Designing an antibody against ribosomal protein L7ae

How does a binder grip a surface where charged and greasy side chains lie side by side? This site on the 50S ribosomal protein L7ae, from an Erysipelotrichaceae bacterium, mixes lysines, arginines and acids with aromatic rings, mostly on helices and loops. Covering a ring can pay well, while covering a charge without a partner can be costly. Every structure and every change in binding described here comes from prediction, not measurement.

The target: MNSSSLQFLGLVKKAGAVVYGDALMESIRNKKVYVVLLSDRASERTKKQIKDKCTFYQIRLFEDVPGEVFTDFSGKTVAAFGIDNQKMASKIVRDEKR

The starting antibody Fv: VH: EVQLVESGGGLVQPGGSLRLSCATSGYITDDYILHWMRQAPGKGLEWVAGIMPGLGLSSYADSVKGRFTISVDKSKNTLYLQMNSLRAEDTAVYYCARQEPRKKKDHIYGIDVWGQGTLVTVSS VL: DIQMTQSPSSLSASVGDRVTITCRASQDILEYLNWYQQKPGKAPKLLIYYTDNLQSGVPSRFSGSGSGTDYTLTISSLQPEDFATYYCQQSYSERLTFGAGTKVEIK

Computed backbone of the complex, before any changes:
């Protein structure tokens, strides 16, 4: 991901427009998230699980996102999170299309 | 280049059963979505069922749910469609198709590999 | 399920004409819209994926556009080999649906 998108993810996190942890898989299935980001430091098992769910349910996935993005989720580090705000998700998708 | 070849079509009576096979020339991996599509004579395309083998996740059109079963045998690189309780409206050319894995920074994909189809006729 | 309404159902056009085919979804599909070409007796061929991305090997006279519920396939200069039926298809849901098709006849 480019540096402006990585900085914008900080704003998305501060706005609370994220879904992570136990709720993420259900939100993928129900299409309550528009984009999912997957840490480059996630286990191979977790990477496969997230990729497969996003592929099956047709959710846009950004793989291999730098692991530092995934810190400070309620004081913890997560393997992945989704963006539940359509406008914020669309901005990242458009900026990364280039 | 990956090729898909359907077989197992034919004439069957209403209420009968038939199993379609789709042989692939490449390995079936866990990250592909495999589909059955159909096209009644002179009509448009209709999605029938899809499967992602890695998670055992499958989905069905309402018109076939409970009657048809999609499955994969990875050791034989073969996709199947078990069709039970067949009806006249199931008469169609059946295509298998592969939805390509995510690529180029996880861009959305279309269905780029199709078989040539096998005809199923359900008639008295 | 998401219903796809495709129009027109058929059209006739001359070589060199600009042809436009439209597709409307029953809900916002967030640009998860593909276009296929099918010639008689053949399997469908993917032309355009994700609204406006041209599949490899497809001539540049084909283009797609749209957002929300409304999508368009355009052939900028119709050629004799473009005689076919064209289908739109949404992949917003894992339960895929197709439009009814547009038959293009060359005169």
């Amino acid at each position: 991901m480019n540096s402006s998108s990585l900085q914008f993810l900080g704003l998305v996190k501060k706005a609370g427009a994220v879904v992570y942890g136990d709720a993420l898989m259900e939100s993928i299935r129900n299409k309550k998230v528009y984009v999912v980001l997957l840490s480059d430091r996630a286990s191979e098992r977790t990477k496969k699980q997230i990729k497969d769910k996003c592929t099956f349910y047709q959710i846009r996935l950004f793989e291999d996102v730098p692991g530092e993005v995934f810190t400070d989720f309620s004081g913890k580090t997560v393997a992945a999170f989704g963006i539940d705000n359509q406008k914020m998700a669309s901005k990242i998708v458009r900026d990364e299309k280039r | 280049e990956v090729q898909l070849v359907e077989s197992g079509g034919g004439l069957v009576q209403p209420g009968g059963s038939l199993r379609l096979s789709c042989a692939t020339s490449g390995y079936i991996t866990d990250d592909y979505i495999l589909h059955w599509m159909r096209q009644a004579p002179g009509k448009g395309l209709e999605w029938v069922a899809g499967i992602m083998p890695g998670l055992g996740l499958s989905s069905y059109a309402d018109s076939v749910k409970g009657r048809f079963t999609i499955s994969v045998d990875k050791s034989k690189n073969t996709l199947y469609l078990q069709m039970n309780s067949l009806r006249a409206e199931d008469t169609a050319v059946y295509y298998c198709a592969r939805q390509e894995p995510r690529k180029k920074k996880d861009h959305i994909y279309g269905i780029d590999v199709w078989g040539q189809g096998t005809l199923v006729t359900v008639s008295s | 399920d998401i219903q796809m309404t495709q129009s027109p159902s058929s059209l006739s056009a001359s070589v060199g004409d600009r042809v436009t085919i439209t597709c409307r979804a029953s809900q916002d599909i967030l640009e998860y819209l593909n276009w296929y070409q099918q010639k008689p007796g053949k399997a469908p061929k993917l032309l355009i994926y994700y609204t406006d991305n041209l599949q490899s090997g497809v001539p540049s006279r084909f283009s797609g556009s749209g957002s929300g519920t409304d999508y368009t396939l355009t052939i900028s200069s119709l050629q004799p080999e473009d005689f076919a039926t064209y289908y739109c298809q949404q992949s917003y849901s894992e339960r895929l649906t197709f439009g009814a098709g547009t038959k293009v006849e060359i005169k």

Antibody residues carry H: for the heavy chain or L: for the light, and unprefixed residues are the target's. Numbering is sequential along each chain. Each step mutates the running best, initially the starting design, and is judged against it.

1. What happens when H:H107N in CDR-H3 is paired with L:Y92F in CDR-L3? Predicted binding is stronger, and both are kept. H:His107 rested against Arg60, whereas the asparagine hydrogen-bonds to the backbone of Ile59, a natural partner for a small amide. L:Phe92 retains the tyrosine's contact and backbone hydrogen bond with Lys31 and adds packing against Tyr34. Either mutation could be responsible.

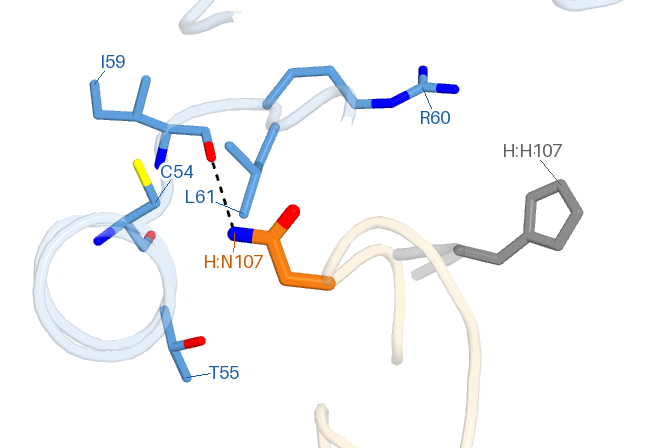
H:H107N near Cys54, Thr55, Ile59, Arg60 and Leu61, with the old binder laid onto the new pose, the old side chain gray, the new orange and target residues blue. In every panel, a dashed line is a polar contact in that particular model; only those that persist from model to model count as bonds in the text.

2. How does the light chain take L:Y32N, L:S93G and L:E94L together? The variant underperforms badly in silico and is dropped. In CDR-L1, L:Tyr32 lay against Arg60 and hydrogen-bonded to its backbone. In CDR-L3, L:Ser93 grazed Lys31 and Gln58, and L:Glu94 leaned on Phe56 and Tyr57. The model cannot place the variant reliably, so there are no new contacts to explain the fall.

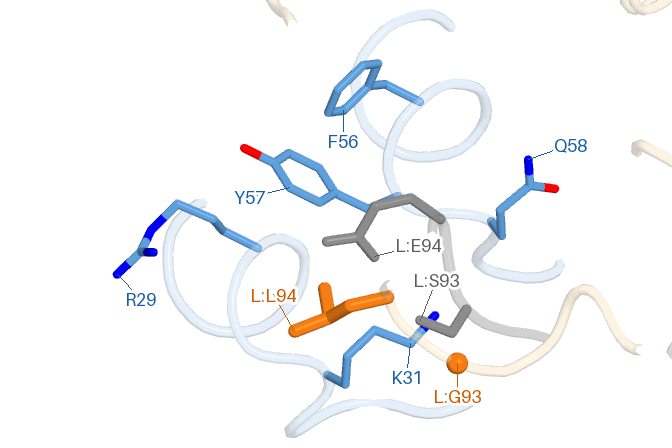
L:E94L and L:S93G near Lys31, Phe56, Tyr57 and Gln58, with the variant laid onto the earlier pose.

3. What if L:E94L comes with H:Y109N in CDR-H3 instead? Predicted binding is much weaker, and neither is kept. H:Tyr109 had no lasting contact with the target, though its ring might support the antibody's own loops. L:Glu94 again gives way beside Phe56 and Tyr57, but with the pose uncertain, neither mutation can be singled out.

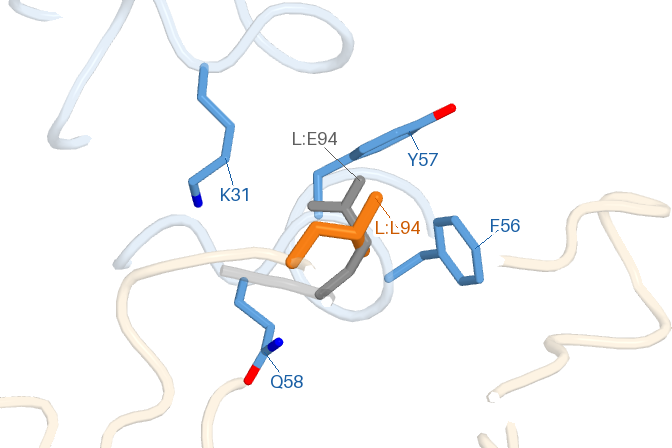
L:E94L with Lys31, Phe56, Tyr57 and Gln58.

4. What comes of H:K105G in CDR-H3 alongside L:Y32N? The pair is expected to enhance affinity and joins the running best. Position H:105 only brushes Glu63, before and after. L:Asn32 gives up the tyrosine's hold on Arg60, while H:Arg102 gains a hydrogen bond to the Ile59 backbone. Glycine may let CDR-H3 settle differently, and the tyrosine's contacts appear dispensable here.

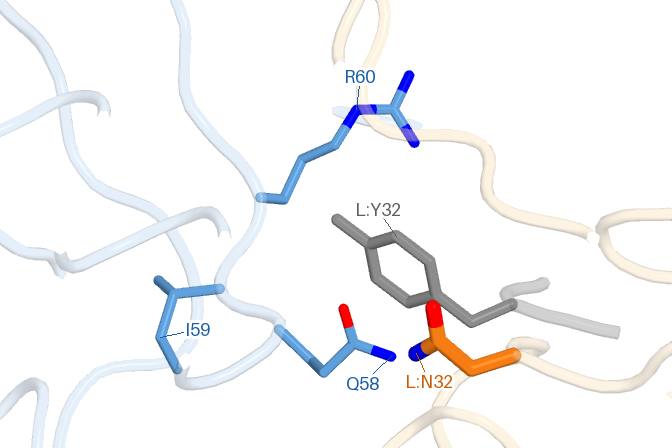
L:Y32N with Gln58, Ile59 and Arg60.

5. How do H:I33V in CDR-H1 and H:K104M and H:I108D in CDR-H3 fare together? They are inferior by the score and are discarded. The shorter H:Val33 loosens the packing against Thr55. H:Met104 lies along Glu63 and Asp64, with a backbone hydrogen bond to Glu63, but cannot replace the lysine's salt bridge to Asp64. H:Asp108 loses a faint contact with Arg60. Although the H:Gly105 backbone now bonds to Arg60, H:Arg102 lets go of its hydrogen bond to Thr55, so several losses could contribute.

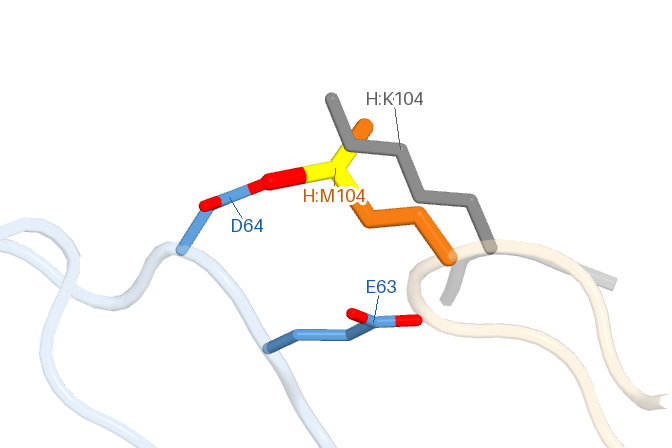
H:K104M with Glu63 and Asp64.

6. What follows from H:R102A in CDR-H3 with L:E94W? The variant is far less likely to bind, by the model, and is set aside. H:Arg102 hydrogen-bonded to Thr55 and the backbones of Cys54 and Ile59, and pressed against Thr55 and Leu61. Alanine has neither the reach nor the donors for that, while tryptophan adds bulk beside Phe56 and Tyr57. Both explanations are plausible, but no dependable pose emerges to test them.

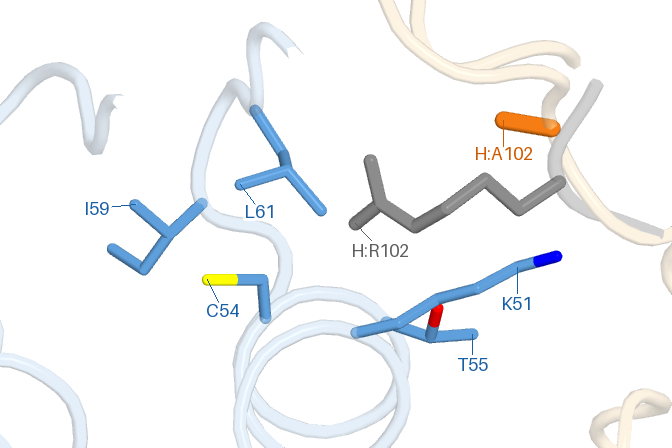
H:R102A near Lys51, Cys54, Thr55, Ile59 and Leu61, with the variant laid onto the earlier pose.

7. What does L:E31L in CDR-L1 do alone? It outperforms the running best in silico and is carried forward. L:Glu31 formed a salt bridge with Arg94, whereas leucine nestles against Val93 and Lys97. Elsewhere, H:Asp106 gains a salt bridge to Arg60. An exposed ion pair competes with water, so covering valine and the hydrocarbon stem of lysine is probably the better bargain.

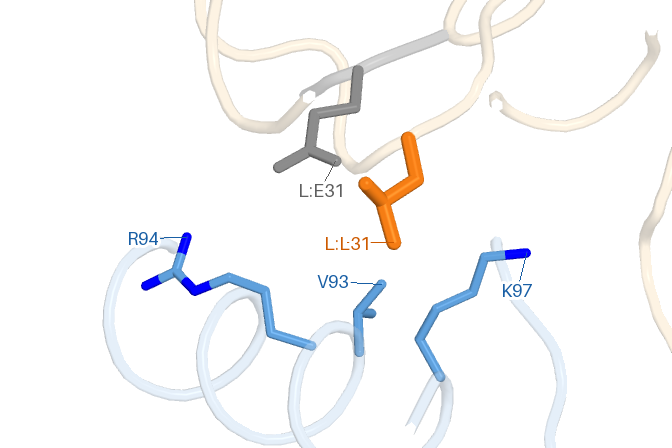
L:E31L with Val93, Arg94 and Lys97.

8. Where do H:P101S in CDR-H3 and L:E94L lead? They are expected to reduce affinity, and the running best stands. Serine touches Thr55 as proline did. L:Leu94 stays against Phe56 and Tyr57 but forfeits the salt bridge that glutamate now makes with Lys31. H:Gln99 also loses its hydrogen bond to Gln58, and H:Arg102 slips off Leu61, perhaps because the loop is less rigid without proline.

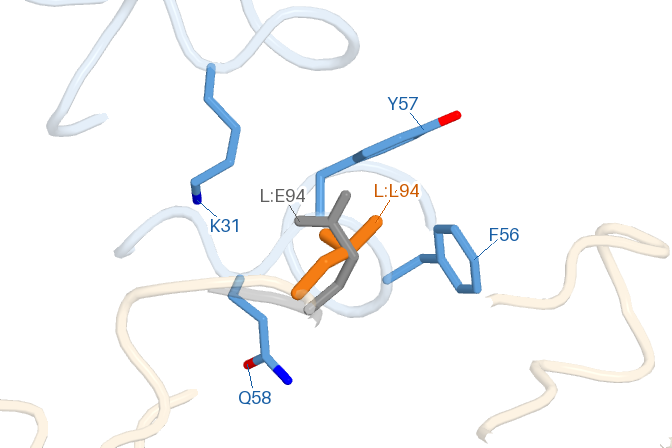
L:E94L with Lys31, Phe56, Tyr57 and Gln58.

9. What is the effect of L:S91R in CDR-L3? Predicted binding is about the same, so serine stays. It scarcely reached Gln58, whereas arginine lies against that residue and hydrogen-bonds to it. Meanwhile H:Arg102 loses contact with Leu61, which may cancel the gain.

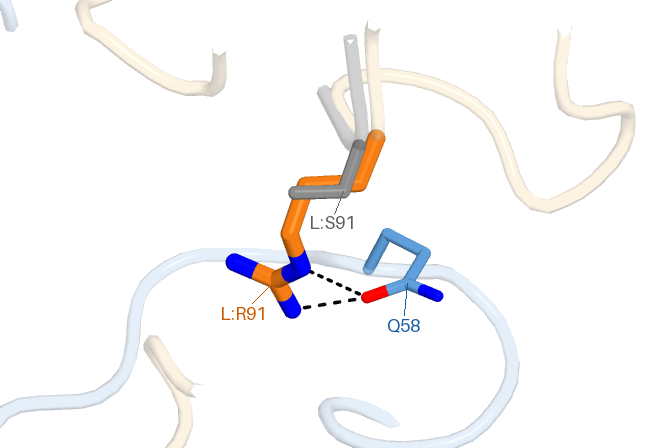
L:S91R with Gln58.

10. How does H:M52N in CDR-H2 work out with L:E94N? The pair is far inferior by the score and is not kept. H:Met52 spanned Asp52, Thr55 and Phe56, but asparagine reaches only Phe56. L:Asn94 keeps Tyr57 while losing Phe56 and the salt bridge to Lys31. New contacts, H:Ile33 with Phe56 and H:Lys104 with Asp64, evidently do not compensate. Short polar side chains probably cover this helix poorly.

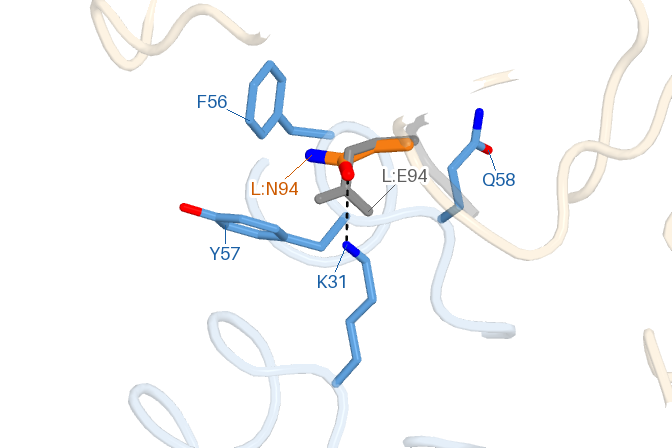
L:E94N with Lys31, Phe56, Tyr57 and Gln58.

11. What about H:S58T in CDR-H2 with H:D106L in CDR-H3? Predicted binding is weaker, and both are dropped. Threonine, like serine, merely skims Phe56. H:Leu106 trades aspartate's salt bridge with Arg60 for glancing contact with Arg60 and Leu61, and H:Arg102 leaves Leu61. Position H:106 is the likelier cause, since charge is surrendered with little packing in return.

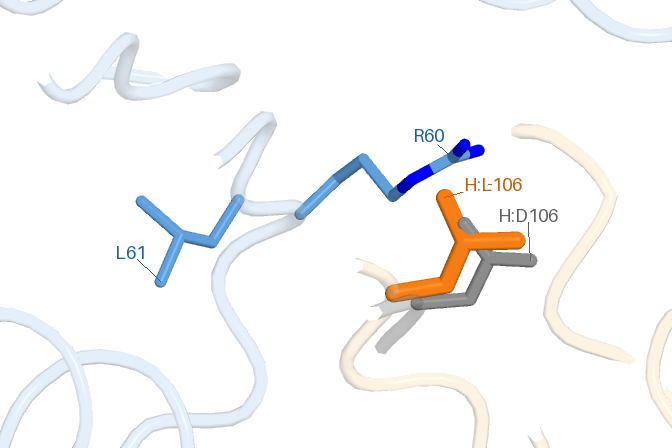
H:D106L with Arg60 and Leu61.

12. How does the design respond to H:L57E in CDR-H2? It is level by the score, and leucine remains. Glutamate preserves the packing against Phe56 and Tyr57, adding a salt bridge to Lys53 and a hydrogen bond to Tyr57, while H:Leu55 gains contact with Phe56. The cost of pulling a carboxylate out of water may offset these gains.

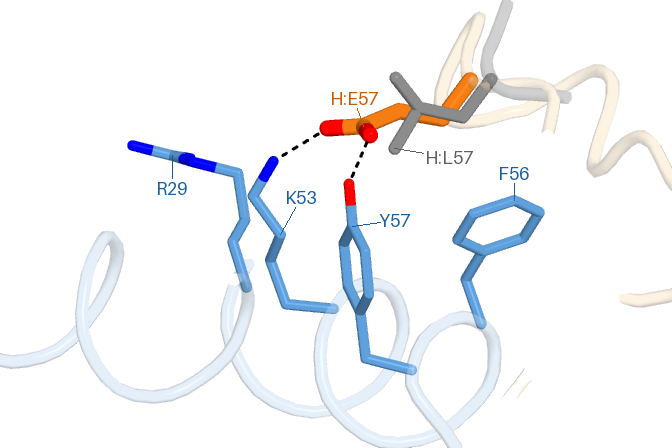
H:L57E with Arg29, Lys53, Phe56 and Tyr57.

13. What results when H:I108V in CDR-H3 accompanies L:S93G and L:E94L? The variant is more likely to bind, by the model, and becomes the running best. H:Val108 sits against Arg60, which isoleucine did not hold. L:Gly93 stays in slight contact with Lys31 and Gln58, and L:Leu94 covers Phe56 and Tyr57 without the Lys31 salt bridge. H:Arg102 loses Leu61, but L:Leu30 gains Ala89 and Val93, and the L:Ser91 backbone bonds to Gln58. Since L:E94L also appears in three unsuccessful steps, its value seems to depend on its surroundings.

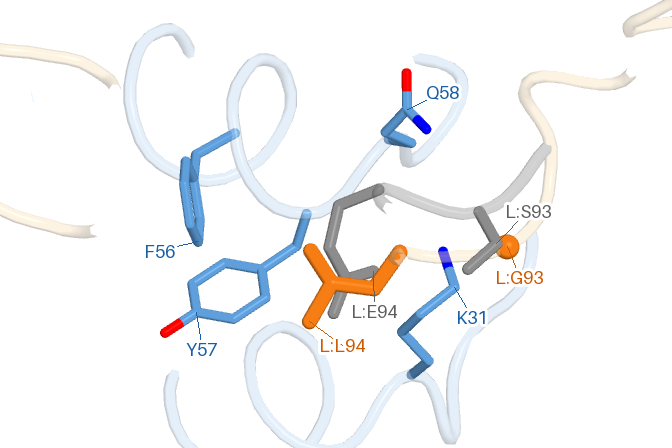
L:E94L and L:S93G with Lys31, Phe56, Tyr57 and Gln58.

14. What happens if H:L57E returns with H:D106V? The pair underperforms in silico and is discarded. Glutamate repeats its contacts from step 12. H:Asp106 by now only grazed Glu63, and valine finds no stable partner. H:Arg102 gains a salt bridge to Glu63 but loses its hydrogen bonds to Thr55 and the Lys51 backbone, and H:Asn107 loses its bond to Arg60. Because H:L57E was neutral on an earlier design, suspicion falls on valine: aspartate may help position the loop.

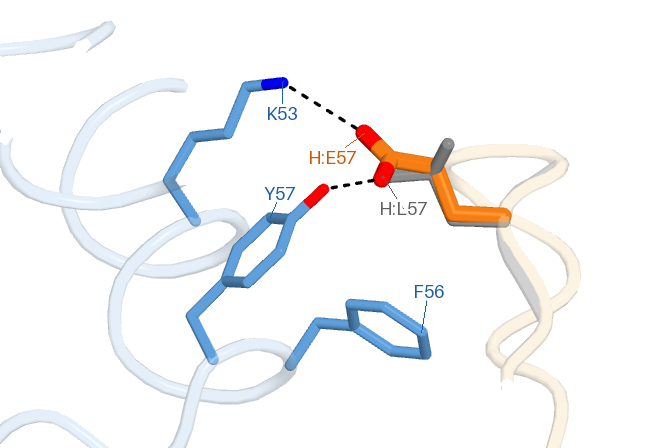
H:L57E with Lys53, Phe56 and Tyr57.

15. And if H:D106V is paired with H:M52L? Predicted binding is far weaker, so the running best is unchanged. H:Leu52 keeps Asp52 and Phe56 but misses Thr55, and H:Val106 only brushes Arg60. L:Leu30 picks up Tyr34, yet H:Arg102 releases Lys51 and H:Asn107 leaves Leu61. Branched leucine may be unable to follow the helix as flexible methionine does, though its effect is not isolated.

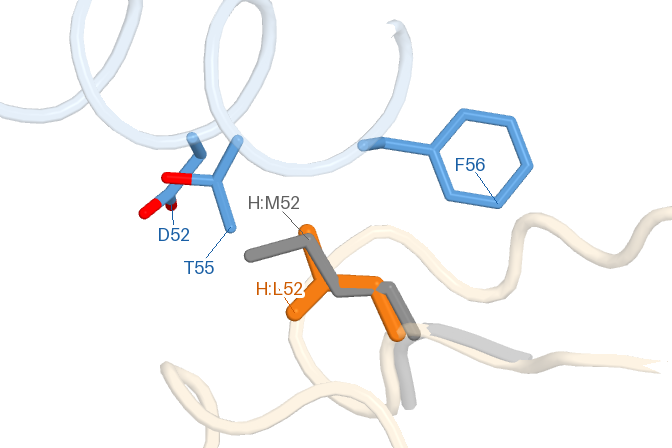
H:M52L with Asp52, Thr55 and Phe56.

16. What do H:M52L, H:D106V and L:F92N do together? They are expected to reduce affinity greatly, and none is kept. H:Leu52 now holds only Phe56, and H:Val106 again skims Arg60. L:Asn92 retains the backbone bond to Lys31, which needs no particular side chain, but loses the ring's contact with Tyr34. H:Leu55, H:Leu57 and L:Leu30 part from Lys53, Tyr57 and Ala89 respectively. Gains at Gln58 and Tyr34 by other antibody residues apparently cannot make up for this.

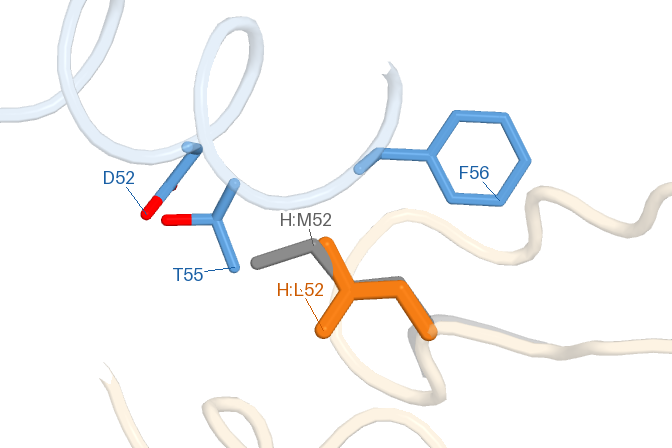
H:M52L with Asp52, Thr55 and Phe56.

The best design overall comes from step 13 and carries H:K105G, H:H107N, H:I108V, L:E31L, L:Y32N, L:Y92F, L:S93G and L:E94L. It far outperforms the start in silico, and its interface is modelled with confidence.

Its sequence: VH: EVQLVESGGGLVQPGGSLRLSCATSGYITDDYILHWMRQAPGKGLEWVAGIMPGLGLSSYADSVKGRFTISVDKSKNTLYLQMNSLRAEDTAVYYCARQEPRKKGDNVYGIDVWGQGTLVTVSS VL: DIQMTQSPSSLSASVGDRVTITCRASQDILLNLNWYQQKPGKAPKLLIYYTDNLQSGVPSRFSGSGSGTDYTLTISSLQPEDFATYYCQQSFGLRLTFGAGTKVEIK

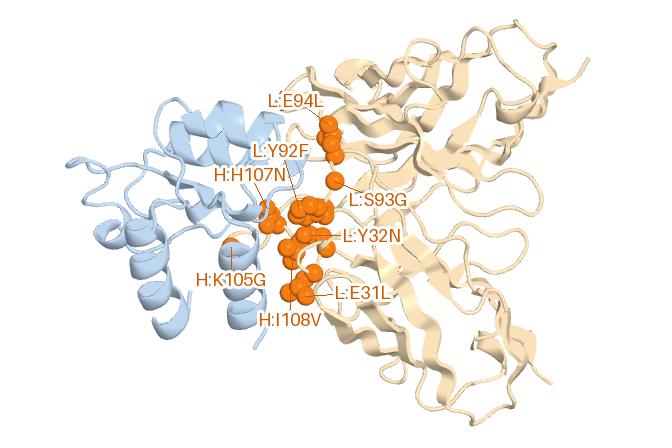
The whole final complex, with the target pale blue, the binder pale orange and side chains that differ from the start as orange spheres.

So what does this target want? The predictions favor hydrophobic cover on its helices. Around Asp52 to Tyr57, that means flexible methionine at H:52, supported by H:Ile33, H:Leu55, H:Leu57 and, in the right setting, L:Leu94. From Gln86 to Lys97 it means L:Leu30 and L:Leu31, the latter being the only improvement traced to a single mutation. An aromatic ring at L:92 suits Tyr34.

They also favor well-placed polar groups: long, hydrogen-bonding H:Arg102 at Lys51, Asp52 and Thr55, a small amide at H:107 for the Ile59 to Leu61 backbone, and complementary charges, H:Lys104 for Asp64 and L:Asp52 for Lys97. Compact H:Gly105 and H:Val108 fit beside Glu63 and Arg60. The predictions argue against replacing H:Met52 or H:Arg102 and against a greasy residue at H:106, although those mutations were only tried in combination. Extra polar contacts from H:57 or L:91 bring no predicted gain.